The target is a lipocalin-like domain-containing protein from Bacteroidales.

Target sequence: MNFKGSHVLLLFFLSNLLFLSCSDDKDILKLDAESLKQTSWSGQHIESYNGGENVLYSEVGIIFYTTETGRYDLKYETDVDPSITEFEYFVDGKLLFIKNNISLGGYWLLIEKSKDKMVLEQSSGGEYSYKATLILERRH

Starting binder: NRLGLILVAKIYKYLFYAETMAGGDEEEKAELEKEIRELLEKAQKTIAAGESLEDIKEQVKALGKKVEEVFSQ

Here is the predicted structure of the unmutated complex.
């Protein structure tokens, strides 16, 4: 019966999930919206494009107001004042999704996390080779 | 030319959106992606020629609004 085959596949899948859930690497790299809310961060926004031939730096600040909302400021070298954007977001494991507002919008993958530091990346695997990195330190 | 680098980076971010955002009208997204690629080429030619970037700047701004409407809604 397909139902009996489905039970075997489900048990195999669950067994693998439990094994992966015991991995220390998974437990180290996680985002939690309750931990993010009411925190403030500053650092660098680094963009690499045109096959890595061009690298552009900008200053970034991010405030997570609630578990679903925040504000970021972004300043390139030629800017007199930073641009300021209010945003909505959610987190899921290593993923931070900033609702589509052009500068920092999209999916960000957590690469590194400690008490006062986060590094997040986004990239496309397509022909355009765009990559961006957020290197953030906690403000106190 | 720092302005040129910033404008081109914005256009590449628009392409990132086109490559990674799901949902929406596929024909509308494909047409917008074509528009983004055309602006990238124009921007690169303008930079290489040492010409004024004011028209490119305005086109990047206008295109950004379209990208927000098409991909983020």
């Amino acid at each position: 019966m397909n139902f009996k085959g489905s039970h075997v596949l489900l048990l195999f899948f669950l067994s693998n999930l439990l094994f992966l859930s015991c991995s220390d690497d998974k437990d180290i790299l996680k985002l939690d919206a309750e931990s993010l809310k009411q925190t403030s961060w500053s650092g660098q926004h680094i963009e690499s494009y045109n096959g890595g031939e061009n690298v552009l730096y900008s200053e970034v600040g991010i405030i997570f107001y609630t578990t679903e909302t925040g504000r970021y400021d972004l300043k390139y070298e030629t800017d007199v004042d930073p641009s300021i954007t209010e945003f909505e977001y959610f987190v899921d494991g290593k993923l931070l999704f900033i609702k589509n507002n052009i500068s920092l919008g999209g999916y960000w993958l957590l690469i590194e996390k400690s008490k006062d530091k986060m590094v997040l990346e986004q990239s496309s695997g397509g022909e355009y080779s765009y990559k961006a990195t957020l290197i953030l330190e906690r403000r106190h | 030319n720092r302005l040129g680098l910033i404008l081109v980076a914005k256009i590449y971010k628009y392409l990132f959106y086109a490559e990674t955002m799901a949902g929406g009208d596929e024909e509308e997204k494909a047409e917008l992606e074509k528009e983004i690629r055309e602006l990238l080429e124009k921007a690169q030619k303008t930079i290489a020629a040492g010409e004024s970037l004011e028209d490119i700047k305005e086109q990047v701004k206008a295109l950004g609004k379209k990208v927000e409407e098409v991909f983020s809604q």

The structures and binding effects described here, however plausible, are computed rather than measured.

Here is the call for phenylalanine in place of the binder's Tyr12: predicted binding is down. The ring, on helix 1, still lies against the target's Tyr49 and Tyr128, but it no longer reaches Asn50, which suggests the hydroxyl suits that polar edge. The starting design remains the running best.

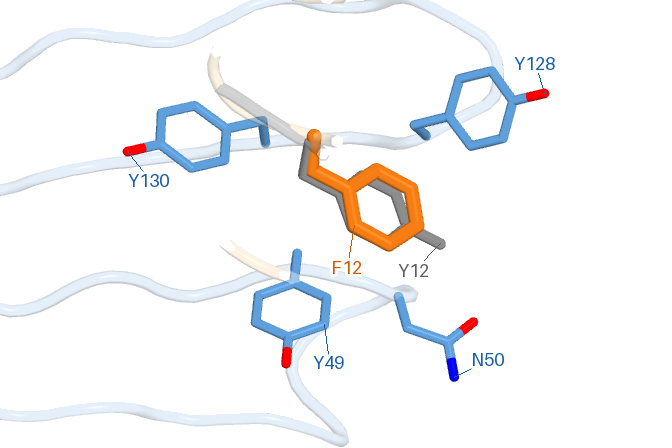
Phenylalanine in place of Tyr12 near target Tyr49, Asn50 and Tyr128, with the old side chain gray, the new one orange and target residues blue. These views use one predicted model apiece and draw its polar contacts as dashes; the text follows the consensus of the predictions, so the two can differ.

Consider tryptophan in place of Lys13, which is predicted to worsen binding greatly. The lysine hydrogen-bonds to the target's Gln122 and to the backbone of Ser103 and Gly105. The variant cannot be placed reliably, perhaps because a rigid indole fits poorly where a slender chain delivers a polar tip. Lysine stays.

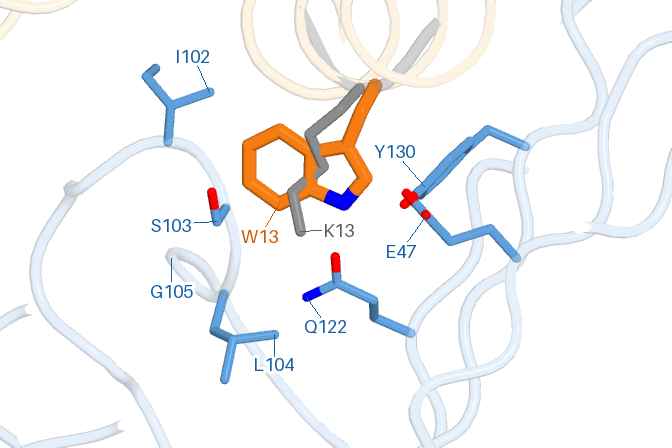
Tryptophan in place of Lys13, overlaid on the earlier pose near target Ser103, Gly105 and Gln122.

The variant with tyrosine in place of Leu5, arginine in place of Tyr12 and histidine in place of Arg37 is predicted to bind far less tightly than the running best. The original residues all contact the target's Tyr49 or Tyr128. With no trustworthy pose, we cannot single out a cause, and none of the edits is kept.

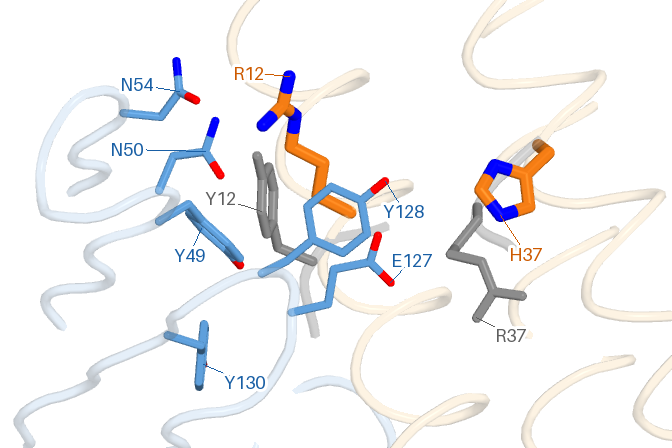
Arginine in place of Tyr12 and histidine in place of Arg37, near target Tyr49, Asn50 and Tyr128.

For arginine in place of Lys13, predicted binding is up. Arginine preserves the lysine's hydrogen bonds and adds one to the backbone of target Ile102, while binder Arg37 gains a salt bridge to Glu127. The broad guanidinium group probably spans the loop's carbonyls better than an amine can. This becomes the running best.

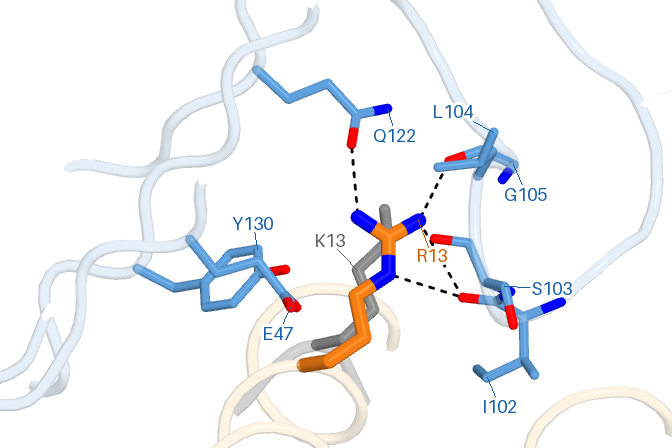
Arginine in place of Lys13, near target Ile102, Ser103, Gly105 and Gln122.

Take threonine in place of Tyr12 with asparagine in place of Arg13, a pair expected to weaken binding sharply. No dependable pose emerges. Both replacements are short, so they may fall short of the target's tyrosines and its Ile102–Gly105 loop, respectively. Both are dropped.

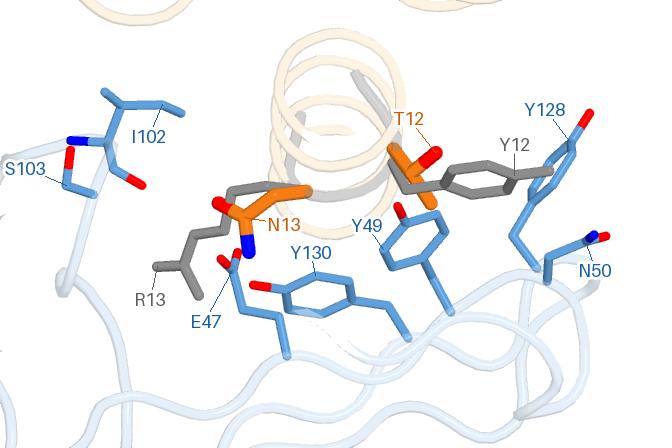
Threonine in place of Tyr12 and asparagine in place of Arg13, overlaid on the earlier pose near target Tyr49, Ile102 and Tyr128.

With phenylalanine in place of Leu5 and threonine in place of Tyr17, the modelled binder holds far less tightly than the running best. Phe5 gains contact with the target's Asn54–Leu56 strand. But Thr17, though hydrogen-bonded to the backbone of target Asn101, leaves Ile102 and Gly105, and binder Tyr14 and Val67 also lose Ile102. Uncovering that loop may outweigh the gain, although the edits are not separated. Neither is kept.

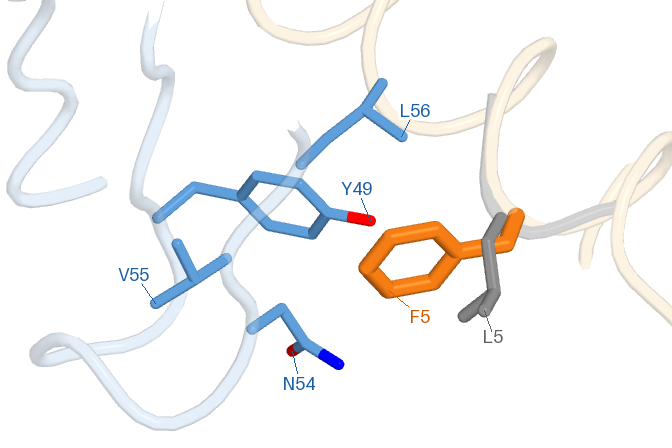
Phenylalanine in place of Leu5, near target Tyr49, Asn54, Val55 and Leu56.

The call for lysine in place of Arg2 is that predicted binding is flat. Either side chain forms a salt bridge from the start of helix 1 to the target's Glu77, so the exchange changes little. Arginine stays for now.

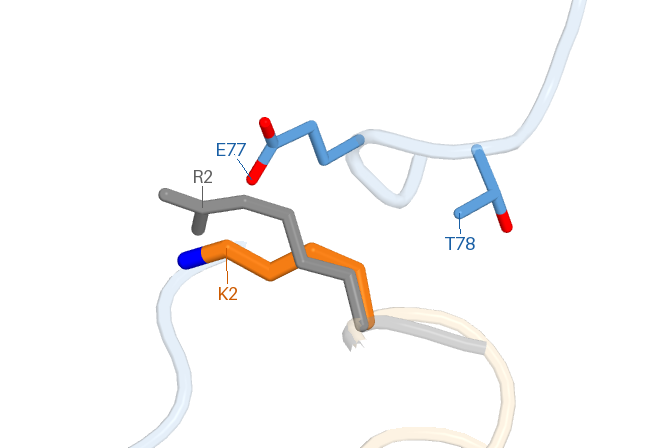
Lysine in place of Arg2, near target Glu77 and Thr78.

Consider aspartate in place of Tyr14 with methionine in place of Gln73, which are predicted to worsen binding greatly. Tyr14 rests against the target's Ile102, whereas the terminal Gln73 only grazes Lys99 and Asn100. A carboxylate beside isoleucine is the likelier problem, but the variant's placement is too uncertain to confirm that. The pair is set aside.

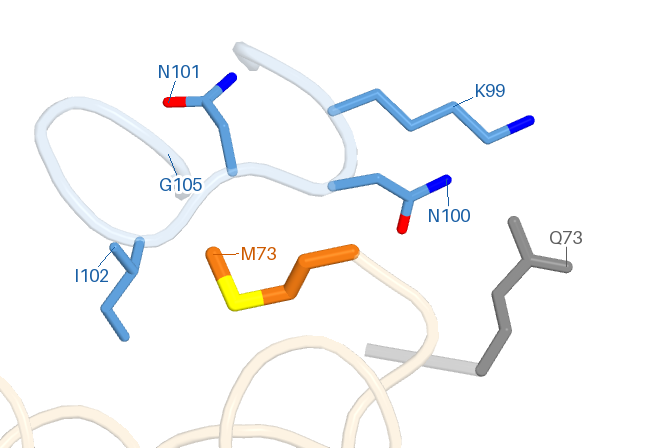
Methionine in place of Gln73, overlaid on the earlier pose near target Lys99 and Asn100.

The variant with lysine in place of Arg2 and arginine in place of Glu68 is computed to bind more tightly than the running best, and replaces it. Lys2 keeps the salt bridge and made little difference alone, which points toward Arg68 on helix 3. Yet Arg68 gives up a backbone hydrogen bond to target Ile102 and merely leans on that residue. The benefit may be indirect, since binder Tyr12 now hydrogen-bonds to Asn50 and touches Tyr130.

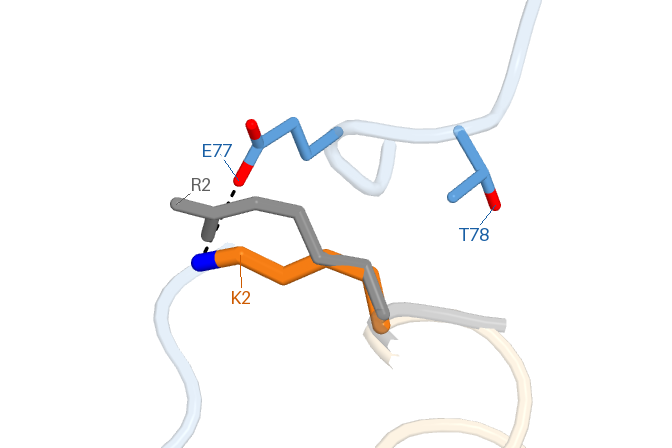
Lysine in place of Arg2, beside target Glu77 and Thr78.

For lysine in place of Leu40 with asparagine in place of Gln44, predicted binding is far down. On helix 2, Leu40 touches the target's Tyr128 and Gln44 brushes Asn50. Neither replacement holds a contact, and binder Leu15 loses Tyr128 too, so these more polar residues may disturb a hydrophobic seat for that ring. The running best stands.

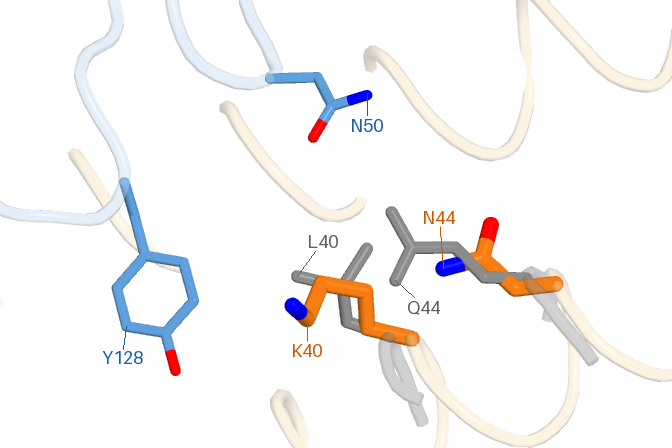
Lysine in place of Leu40 and asparagine in place of Gln44, near target Asn50 and Tyr128.

Now take glutamine in place of Arg13 with phenylalanine in place of Leu40, expected to weaken binding severely. No reliable pose is found. Glutamine lacks arginine's reach and charge for the target's loop, and phenylalanine could crowd target Tyr128. Either might be responsible, and both are discarded.

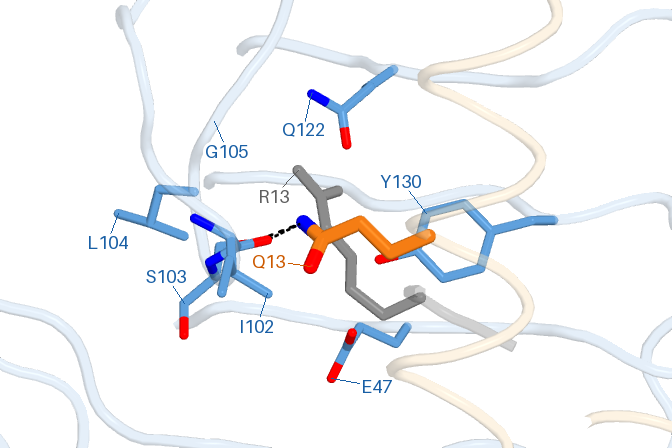
Glutamine in place of Arg13, near target Ile102, Ser103, Gly105 and Gln122.

With threonine in place of Ala9 and lysine in place of Arg37, the binder is predicted to hold more tightly than the running best. Where alanine touched the target's Tyr49, threonine reaches Glu47 and Leu56, and Lys37 maintains the contact with Tyr128. Binder Leu5 also meets Leu56, while losing its backbone hydrogen bond to Tyr49. Fuller packing against the strands is a plausible reason, though neither edit is isolated. Both carry forward.

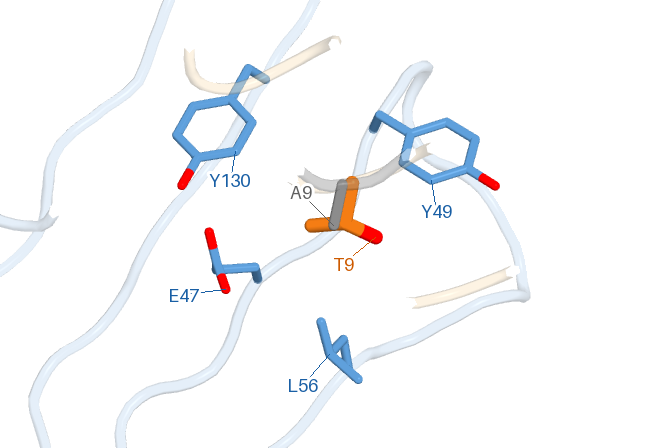
Threonine in place of Ala9, near target Glu47, Tyr49 and Leu56.

The call for valine in place of Ile6 with glutamate in place of Arg68 is little change in predicted binding. The shorter valine keeps the target's Leu56 but loses Tyr76 and Thr78, while Glu68 recovers the backbone hydrogen bond to Ile102. These effects may cancel, or both may be small. The running best is unchanged.

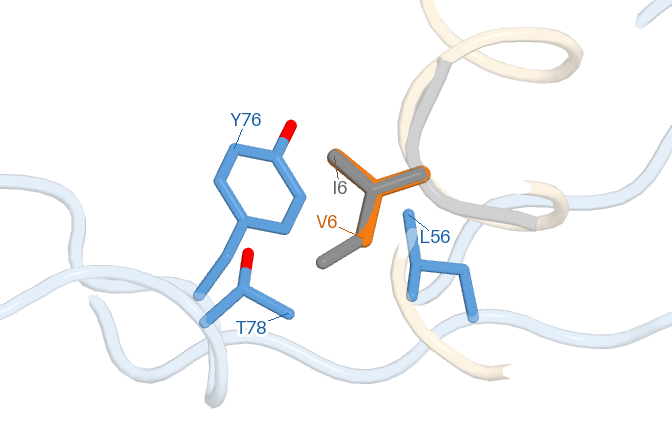
Valine in place of Ile6, near target Leu56, Tyr76 and Thr78.

Consider serine in place of Phe16, which is predicted to worsen binding. The phenyl ring covers the target's Gln122, Ser123, Ser124 and Tyr130. Serine hydrogen-bonds to Ser124 and still touches Tyr130, but binder Arg13 trades Gly105 and Gln122 for Glu47 and Tyr76. The ring seems both to bury surface and to hold the arginine in position, and it stays.

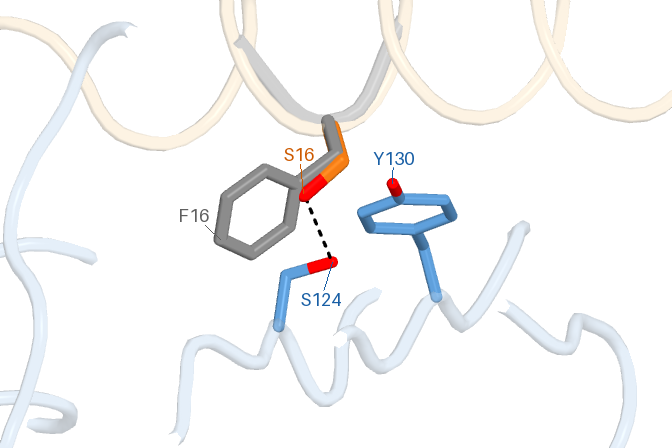
Serine in place of Phe16 near target Ser124 and Tyr130, with the old binder overlaid on the new pose.

The variant with isoleucine in place of Arg13, leucine in place of Tyr14 and leucine in place of Phe71 is expected to bind far less tightly than the running best. It has no credible pose. Isoleucine's side chain cannot hydrogen-bond to the target's loop, a likely cost, though changing Tyr14 beside Ile102 or Phe71 near Asn100 may contribute. None is retained.

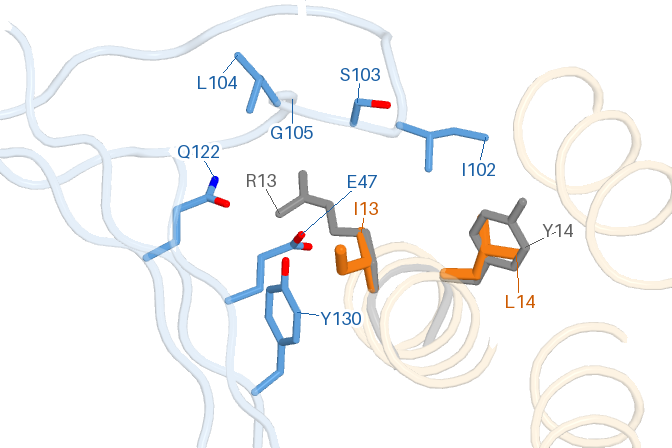
Isoleucine in place of Arg13 and leucine in place of Tyr14, overlaid on the earlier pose near target Ile102, Ser103 and Gly105.

For isoleucine in place of Lys2, proline in place of Ala22 and glutamate in place of Arg68, predicted binding is up. Ile2 touches the target's Glu77 without a salt bridge, and Pro22 sits in a binder loop with no lasting target contact. Glu68 meets Asn101 and hydrogen-bonds to the Ile102 backbone, while binder Tyr17 regains a backbone hydrogen bond to Asn101 and Lys10 reaches Tyr76. A closer fit to the loop may help, but no single edit can take the credit. All three are kept.

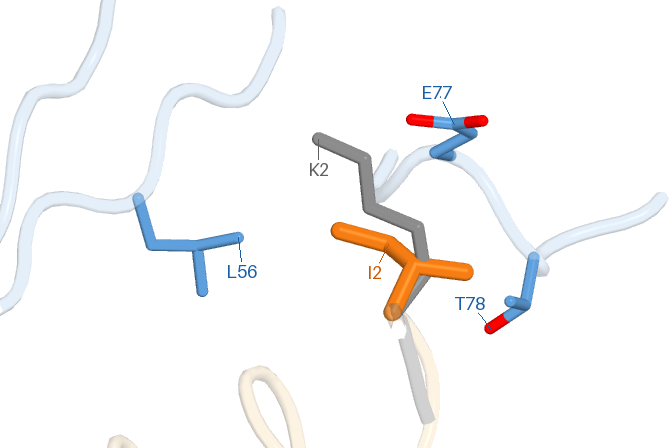
Isoleucine in place of Lys2, near target Leu56, Glu77 and Thr78.

That variant is the best overall, with a confidently modelled interface and far better predicted binding than the start. It carries Ile2, Thr9, Arg13, Pro22 and Lys37, with position 68 back at glutamate.

Final binder: NILGLILVTKIYRYLFYAETMPGGDEEEKAELEKEIKELLEKAQKTIAAGESLEDIKEQVKALGKKVEEVFSQ

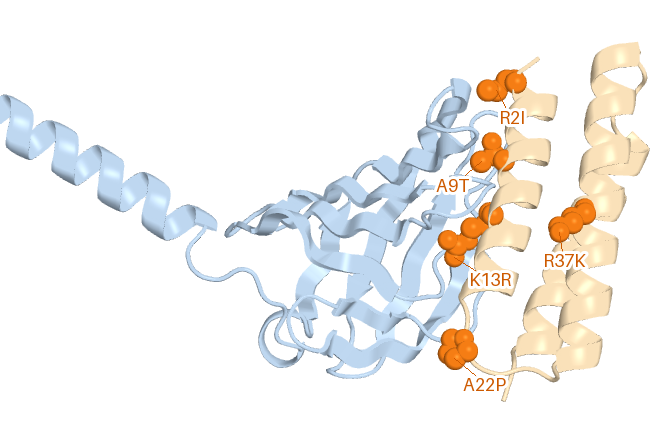
The final complex, with the target pale blue, the binder pale orange and side chains that differ from the start as orange spheres.

The predictions favor a binder whose first helix carries the interface. Position 13 wants a long, positive hydrogen-bond donor, preferably arginine, for the target's Ile102–Gly105 backbone and Gln122. Around it they favor aromatic rings: tyrosine at 12 against target Tyr49 and Tyr128, phenylalanine at 16 over Gln122–Ser124 and Tyr130, and, on evidence from combined edits, tyrosines at 14 and 17 against Ile102.

More tentatively, they favor Leu5, Ile6 and Thr9 along the target's strands, and leucine at 40 near Tyr128. Positions 2 and 68 are more permissive: the salt bridge to target Glu77 appears dispensable, and either charge at 68 can serve. What they disfavor is a bulky ring or a shorter, neutral residue at 13, and small polar replacements for the surrounding aromatics, even when these bring a new hydrogen bond.